# Shaping a nanobody against a STAS/SEC14 domain-containing protein

The starting design is a 119-residue nanobody that sits against a largely helical surface of its target, a STAS/SEC14 domain-containing protein from Cystobacterineae. All structures and binding outcomes here are computed predictions, not laboratory measurements.

Target sequence: MAGQPLYTSDHIDIRHEADEGWLYVDWKGYQSVEMVKAGCEEMLRQLTRLGLAKVLNDNTHVTGIWVGAAAWLASSWFPRMRNAGMRHFAWIQSPARLSYVSATTTVQQMDPEMAVLFDDAEAARAWLRAQP

Starting design: QWQLVESGGGLVQAGGSLRLSCTASGFTFSIYDVGWYRQTAGNEREWVAFIFRDGSTVYADSVKGRFTISRDNAKNTVYLQMNSLKPEDTAVYYCAAQAAEGGVFRAYWGQGTPVTVSS

In silico complex, binder last:
């Protein structure tokens, strides 16, 4: 089931997969630091509005290097998501090496349980379903 | 038990060079991706360079052309050759070895080696 669209743009789509009870986020193509920050603020807005605790963040189609956002994500955005009620964040990795470095640099600057990286979308979905 | 030790930091004049080393013990370094990071007082750690287990490398824009990351798996060591140093490169430099373990990302950090670049 494709889920209910919440936000659509050139670089990010956000859907509510209501049957699963989570926010599904599909990042599309090249991402700059500014594009990452803007998309993340929209994710926070939608998560807060719907009161969801679970996010499935999909970087399968992401390219570009946005490692300049890593510190902001780890020290500002992720804590704000937690304060808004997020409990579980499943992160499907990009196969693009520079985007992979950007994601891993973010994750290693924060509590290991804040976000879990996956290289397989079905593994990510199964893990997220298993969370309370 | 595992350990990462950075060495090779020190005081150097602008335009000079330093070679940092990160040596691992207690685990097989060759199956990990390794990054160099740096931190100034009151700021968050900044990514500098990354070497994948297959030997490929990527660099932050601020250091491209001046820094070279390399690995010697026989010595369980990763190096950061830093050339054309600038006062802005002054920081404590850390290495981190990392891999996903059961879907959970884990990093092993060293204690850091200070680098001061005087003008």
């Amino acid at each position: 089931m494709a889920g209910q669209p919440l936000y659509t743009s050139d670089h990010i789509d956000i859907r509510h997969e209501a049957d699963e009870g989570w926010l599904y986020v599909d990042w599309k193509g090249y991402q700059s630091v500014e594009m990452v920050k803007a998309g993340c603020e929209e994710m926070l807005r939608q998560l807060t509005r719907l009161g969801l605790a679970k996010v499935l963040n999909d970087n399968t189609h992401v390219t570009g290097i946005w490692v300049g956002a890593a510190a902001w994500l780890a020290s500002s955005w992720f804590p704000r998501m937690r304060n808004a009620g997020m409990r579980h964040f499943a992160w499907i990795q990009s196969p693009a090496r520079l985007s992979y470095v950007s994601a891993t640099t973010t994750v290693q600057q924060m509590d290991p349980e804040m976000a879990v990286l996956f290289d397989d979308a079905e593994a990510a979905r199964a893990w997220l379903r298993a969370q309370p | 038990q595992w350990q990462l030790v950075e060495s090779g930091g020190g005081l150097v004049q602008a335009g000079g060079s330093l070679r940092l080393s990160c040596t691992a013990s207690g685990f097989t370094f060759s199956i990990y991706d390794v990054g160099w990071y740096r931190q100034t007082a009151g700021n968050e750690r900044e990514w500098v360079a990354f070497i994948f287990r297959d030997g490929s490398t990527v660099y932050a824009d601020s250091v491209k052309g001046r820094f070279t990351i390399s690995r010697d798996n026989a010595k369980n060591t990763v190096y950061l050759q830093m050339n054309s140093l600038k006062p802005e490169d002054t920081a404590v430099y850390y290495c981190a070895a990392q891999a996903a373990e059961g879907g959970v990302f884990r990093a092993y950090w060293g204690q850091g080696t200070p680098v001061t670049v005087s003008s």

Residues are numbered sequentially along each chain, not by an antibody scheme. The binder's CDR2 loop meets target Arg97, Leu98, Tyr100 and Val101, while CDR3 reaches target Thr104, Gln108 and Leu117. The framework also takes part: its Trp47 rests on target Ile65, Val67 and Val101, and its Tyr37 on target Thr105 and Gln108.

## Around target Arg97, Leu98 and Tyr100

How does aspartate in place of the binder's Phe52 alter recognition of the target?

Prediction: Recognition is essentially unchanged, and the starting design remains the running best. The ring lies against target Arg97 and Tyr100, whereas aspartate touches only Arg97. Hydrogen bonds from binder Ser56 to target Arg97 and binder Gln98 to target Gln108 also disappear. New contacts may compensate, including a salt bridge between binder Asp33 and target Arg97.

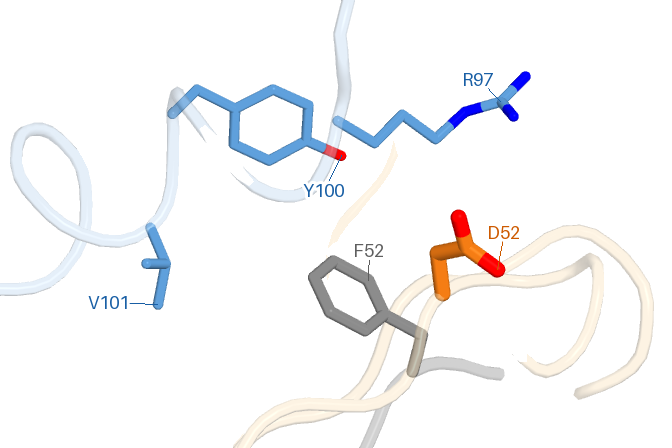
Aspartate (orange) in place of binder Phe52 (gray), with target Arg97, Tyr100 and Val101 in blue. Only one of the repeated predictions is pictured each time, with dashes for its possible hydrogen bonds; the description keeps to bonds found in a majority of the models.

Compared with the running best, does the variant with glycine in place of binder Asp54 bind better?

Prediction: No, binding declines. Aspartate forms a salt bridge with target Arg97, which glycine cannot supply. Losing that charge pair is a plausible cause, though the variant has no reliably modelled pose.

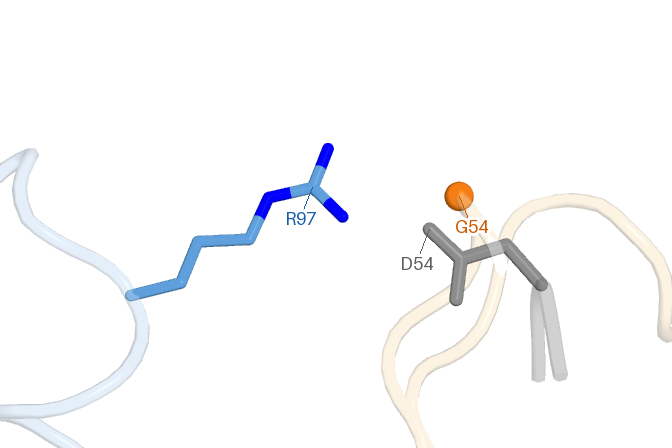
Glycine in place of binder Asp54, beside target Arg97.

Is binding preserved, improved or reduced with glutamate in place of binder Phe52?

Prediction: Reduced. The ring that meets target Arg97 and Tyr100 is gone, and the variant cannot be placed with confidence. Since aspartate is tolerated here, neither negative charge nor loss of the ring alone explains the result.

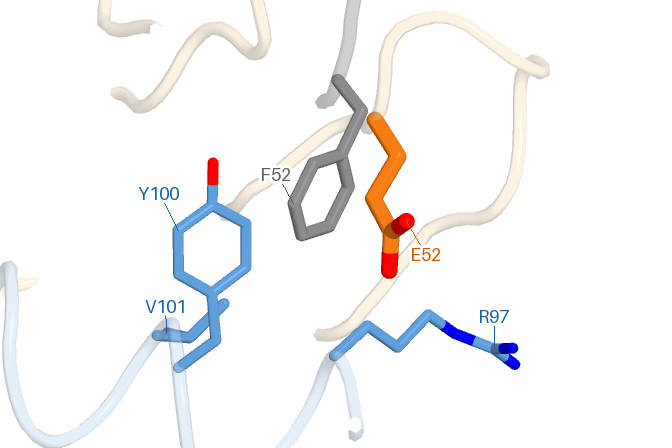
Glutamate in place of binder Phe52, with target Arg97, Tyr100 and Val101.

What does glutamate in place of Asp33, in the binder's CDR1, do to binding?

Prediction: It leaves binding about the same. Aspartate only grazes target Tyr100, while the longer glutamate lies against it and forms a hydrogen bond. The cost of ordering a more flexible side chain may offset that gain, and Asp33 stays.

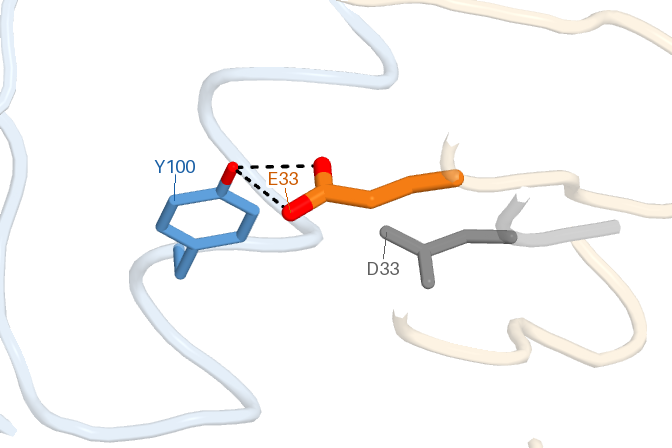
Glutamate in place of binder Asp33, beside target Tyr100.

How does alanine in place of Val58, in the binder's CDR2, affect recognition?

Prediction: Recognition worsens. Valine's branched side chain makes a hydrophobic contact with target Leu98. Alanine may be too short to do so, although its pose is too uncertain to tell. The starting design is still the running best.

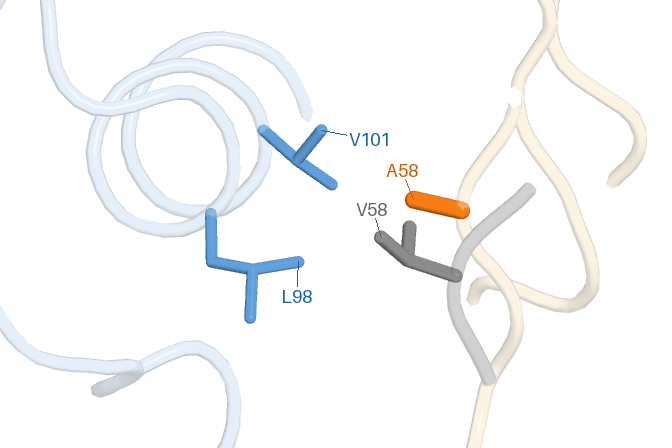
Alanine in place of binder Val58, with target Leu98 and Val101.

## CDR3 along the helix and strand

Does phenylalanine in place of binder Gln98 improve on the running best?

Prediction: Yes, binding improves greatly, and this variant becomes the running best. Glutamine hydrogen-bonds to Thr104 and Gln108, a turn apart on a target helix, and phenylalanine lies across the same pair. A ring probably gains more by burying this surface than glutamine gains from bonds that water could also provide.

Elsewhere, binder Asp33 settles against target Tyr100 and binder Arg45 against target Gln109, while binder Trp109 shifts from target Gln108 to Pro112.

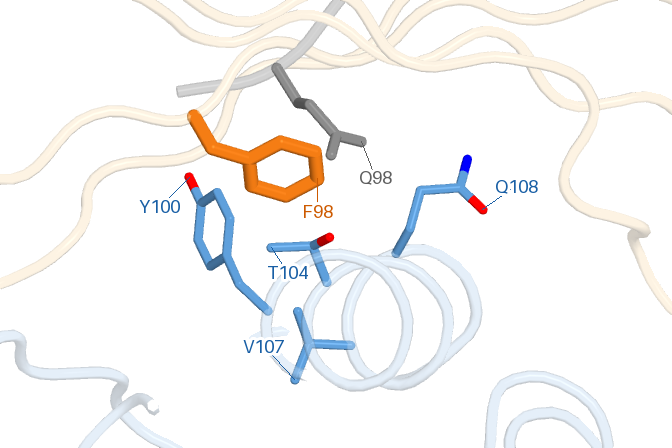
Phenylalanine in place of binder Gln98, with target Tyr100, Thr104, Val107 and Gln108.

With phenylalanine in place of binder Ala100, is binding preserved, improved or reduced?

Prediction: Improved, so the substitution joins Phe98 in the running best. Alanine touches only target Asp119. The ring also reaches target Gln93 and the strand residues Leu117 and Phe118, and binder Phe105 gains contact with target Thr104. This wider coverage appears to outweigh the contacts lost between binder Asp33 and target Tyr100, and between binder Arg45 and target Gln109.

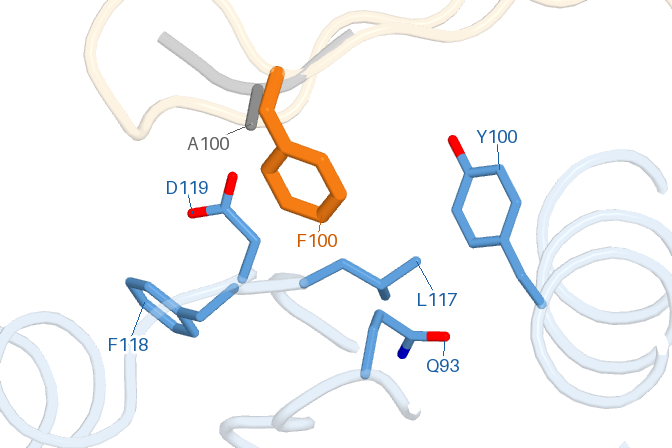
Phenylalanine in place of binder Ala100, with target Gln93, Tyr100, Leu117, Phe118 and Asp119.

## CDR2 beside target Arg97

What effect does glycine in place of binder Ser56 have on binding?

Prediction: Binding is about the same, and serine is retained. Its hydrogen bond to target Arg97 gives way to a glancing contact, while binder Asp33 regains its packing against target Tyr100. The bond seems to contribute little overall.

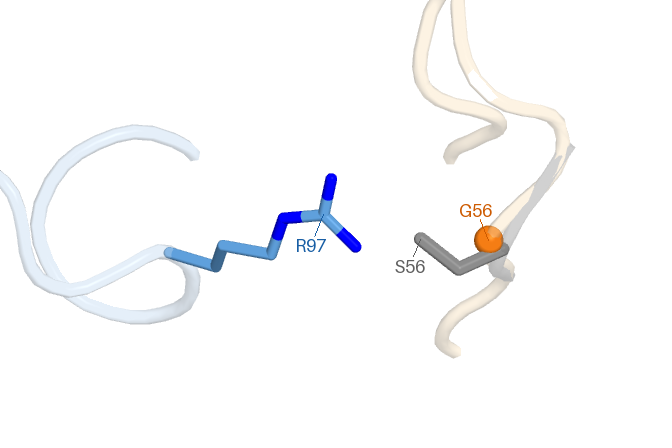
Glycine in place of binder Ser56, beside target Arg97.

With Phe98 and Phe100 now in the binder, how does glutamate in place of its Phe52 alter recognition?

Prediction: Recognition worsens sharply. In the running best, the ring rests on target Arg97 and Val101, but the glutamate variant yields no dependable pose to compare. A nearby arginine evidently does not guarantee that an acidic side chain will fit.

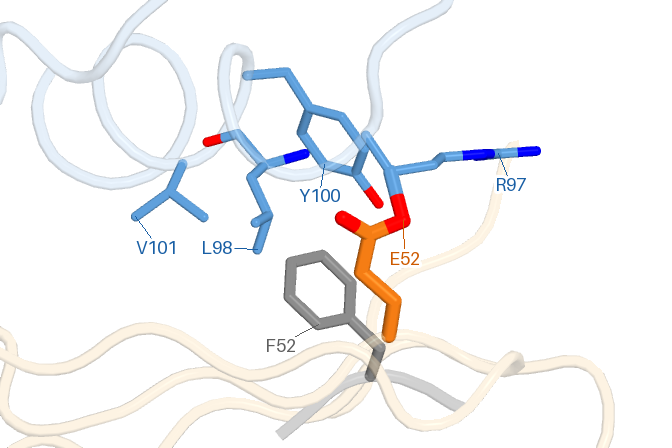
Glutamate in place of binder Phe52, with target Arg97, Leu98, Tyr100 and Val101.

## The strand at target Leu117

Does the variant with leucine in place of Phe105, in the binder's CDR3, bind better than the running best?

Prediction: Yes, binding improves, and Leu105 is carried forward. Phenylalanine touches target Thr104 and Leu117. Leucine keeps only the Leu117 contact but adds a backbone-to-backbone hydrogen bond with that residue, suggesting that a smaller hydrophobic side chain lets the loop approach the strand.

Binder Phe100 lets go of target Leu117, while binder Asp33 and Arg45 recover their contacts with target Tyr100 and Gln109, respectively.

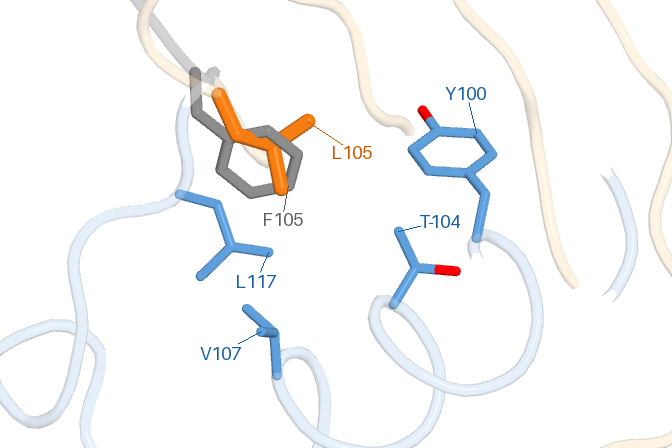
Leucine in place of binder Phe105, with target Tyr100, Thr104, Val107 and Leu117.

## The helical face from target Arg97 to Gln108

Is binding preserved, improved or reduced with isoleucine in place of Phe50, in the binder's CDR2?

Prediction: Reduced. Phenylalanine spans target Tyr100 and Val101, but isoleucine reaches only Val101. Both side chains are hydrophobic, so the ring's reach and shape are probably what matter.

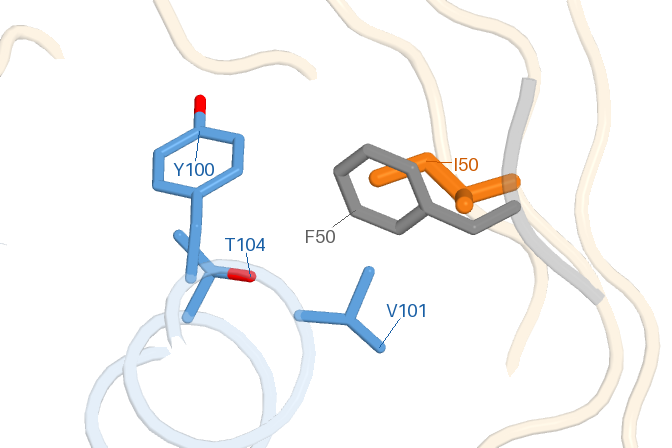
Isoleucine in place of binder Phe50, with target Tyr100, Val101 and Thr104.

What does threonine in place of binder Phe98 do to binding?

Prediction: It impairs binding severely. Threonine still touches target Thr104 and adds a hydrogen bond to target Tyr100, but loses the ring's contact with Gln108. Binder Phe100 also regains target Leu117. As with glutamine at position 98, hydrogen bonding seems a poor substitute for a broad ring across the helix.

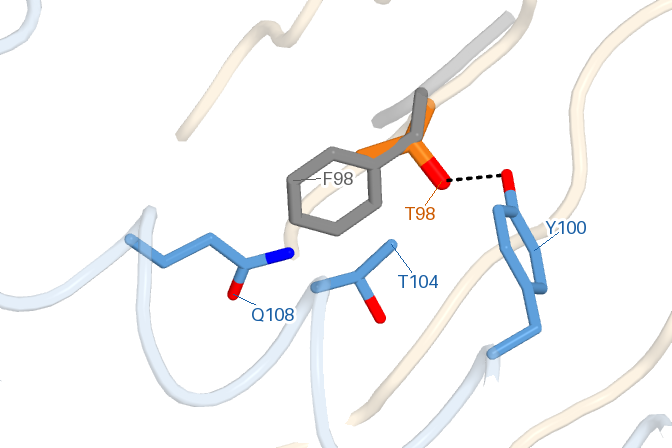
Threonine in place of binder Phe98, with target Tyr100, Thr104 and Gln108.

Now that the binder carries Leu105, how does glycine in place of its Ser56 change recognition?

Prediction: Recognition is again about the same, so serine stays. The hydrogen bond to target Arg97 dwindles to a faint touch, and binder Arg45 loses contact with target Gln109. Similar outcomes in two backgrounds suggest that the hydroxyl is dispensable.

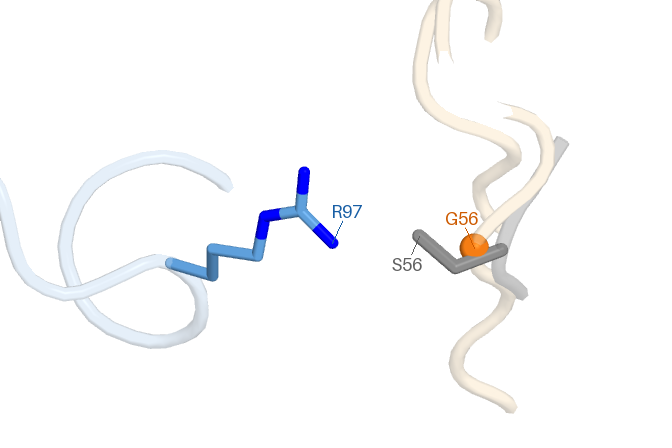
Glycine in place of binder Ser56, next to target Arg97.

Does glutamine in place of binder Phe52 give better binding than the running best?

Prediction: No, binding declines steeply. Glutamine keeps the contact with target Arg97 but not Tyr100. Binder Ser56 loses its bond to target Arg97, binder Phe98 comes away from target Gln108, and framework contacts rearrange around target Gln108 and Gln109. Aspartate also gives up Tyr100 yet is tolerated in the starting design, so these wider shifts may matter more than that one contact.

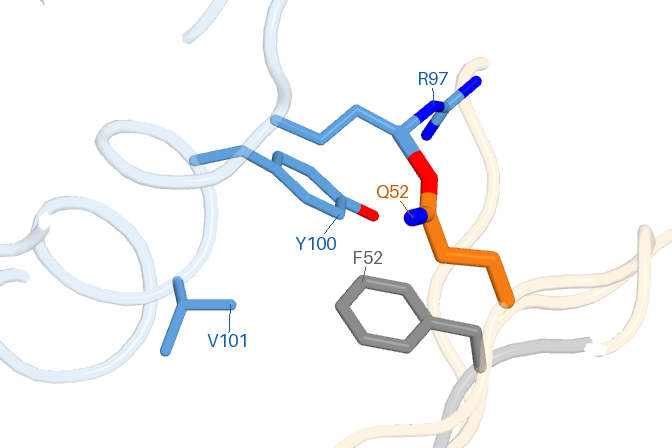
Glutamine in place of binder Phe52, with target Arg97, Tyr100 and Val101.

With leucine in place of binder Phe50, is binding preserved, improved or reduced?

Prediction: Reduced. Like isoleucine, leucine holds on to target Val101 and loses Tyr100. Two differently branched side chains share this gap, which supports a role for the ring in covering both residues.

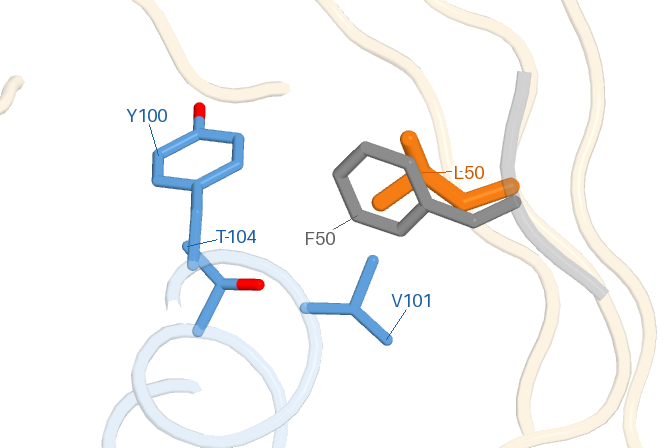
Leucine in place of binder Phe50, with target Tyr100, Val101 and Thr104.

## The whole interface

The best design overall carries phenylalanine in place of Gln98, phenylalanine in place of Ala100 and leucine in place of Phe105, all in CDR3. It is predicted to bind far better than the starting design, and its interface is modelled with confidence.

Final design: QWQLVESGGGLVQAGGSLRLSCTASGFTFSIYDVGWYRQTAGNEREWVAFIFRDGSTVYADSVKGRFTISRDNAKNTVYLQMNSLKPEDTAVYYCAAFAFEGGVLRAYWGQGTPVTVSS

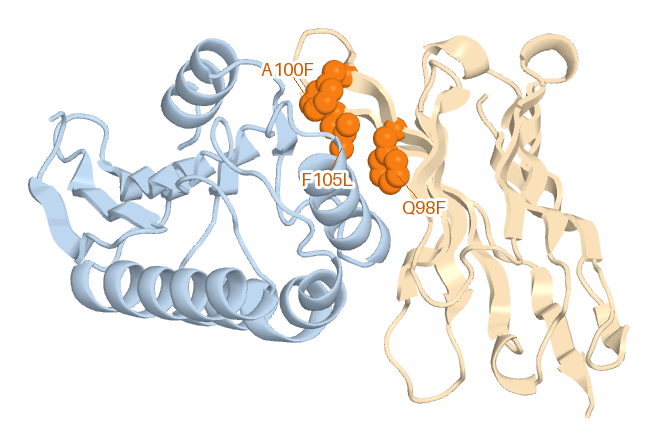
The final complex, with the target pale blue, the binder pale orange and the substituted side chains as orange spheres.

In the binder's CDR3, the predictions favor a ring at position 98 across target Thr104 and Gln108, and another at position 100 reaching target Gln93, Tyr100, Phe118 and Asp119. They favor leucine at binder position 105, where the backbone pairs with target Leu117.

In CDR2, they favor keeping Phe50 over target Tyr100 and Val101, Phe52 against target Arg97 and Tyr100, the acidic Asp54 paired with target Arg97, and the hydrophobic Val58 on target Leu98. The binder's position 33 accepts either acidic residue, and its position 56 serine or glycine. Framework Tyr37, Trp47 and Trp109 also line the interface, though no variant tests them.

The binder substitutions that the predictions discourage are threonine or a return to glutamine at 98, leucine or isoleucine at 50, glutamate or glutamine at 52, and trimming the side chains at 54 or 58.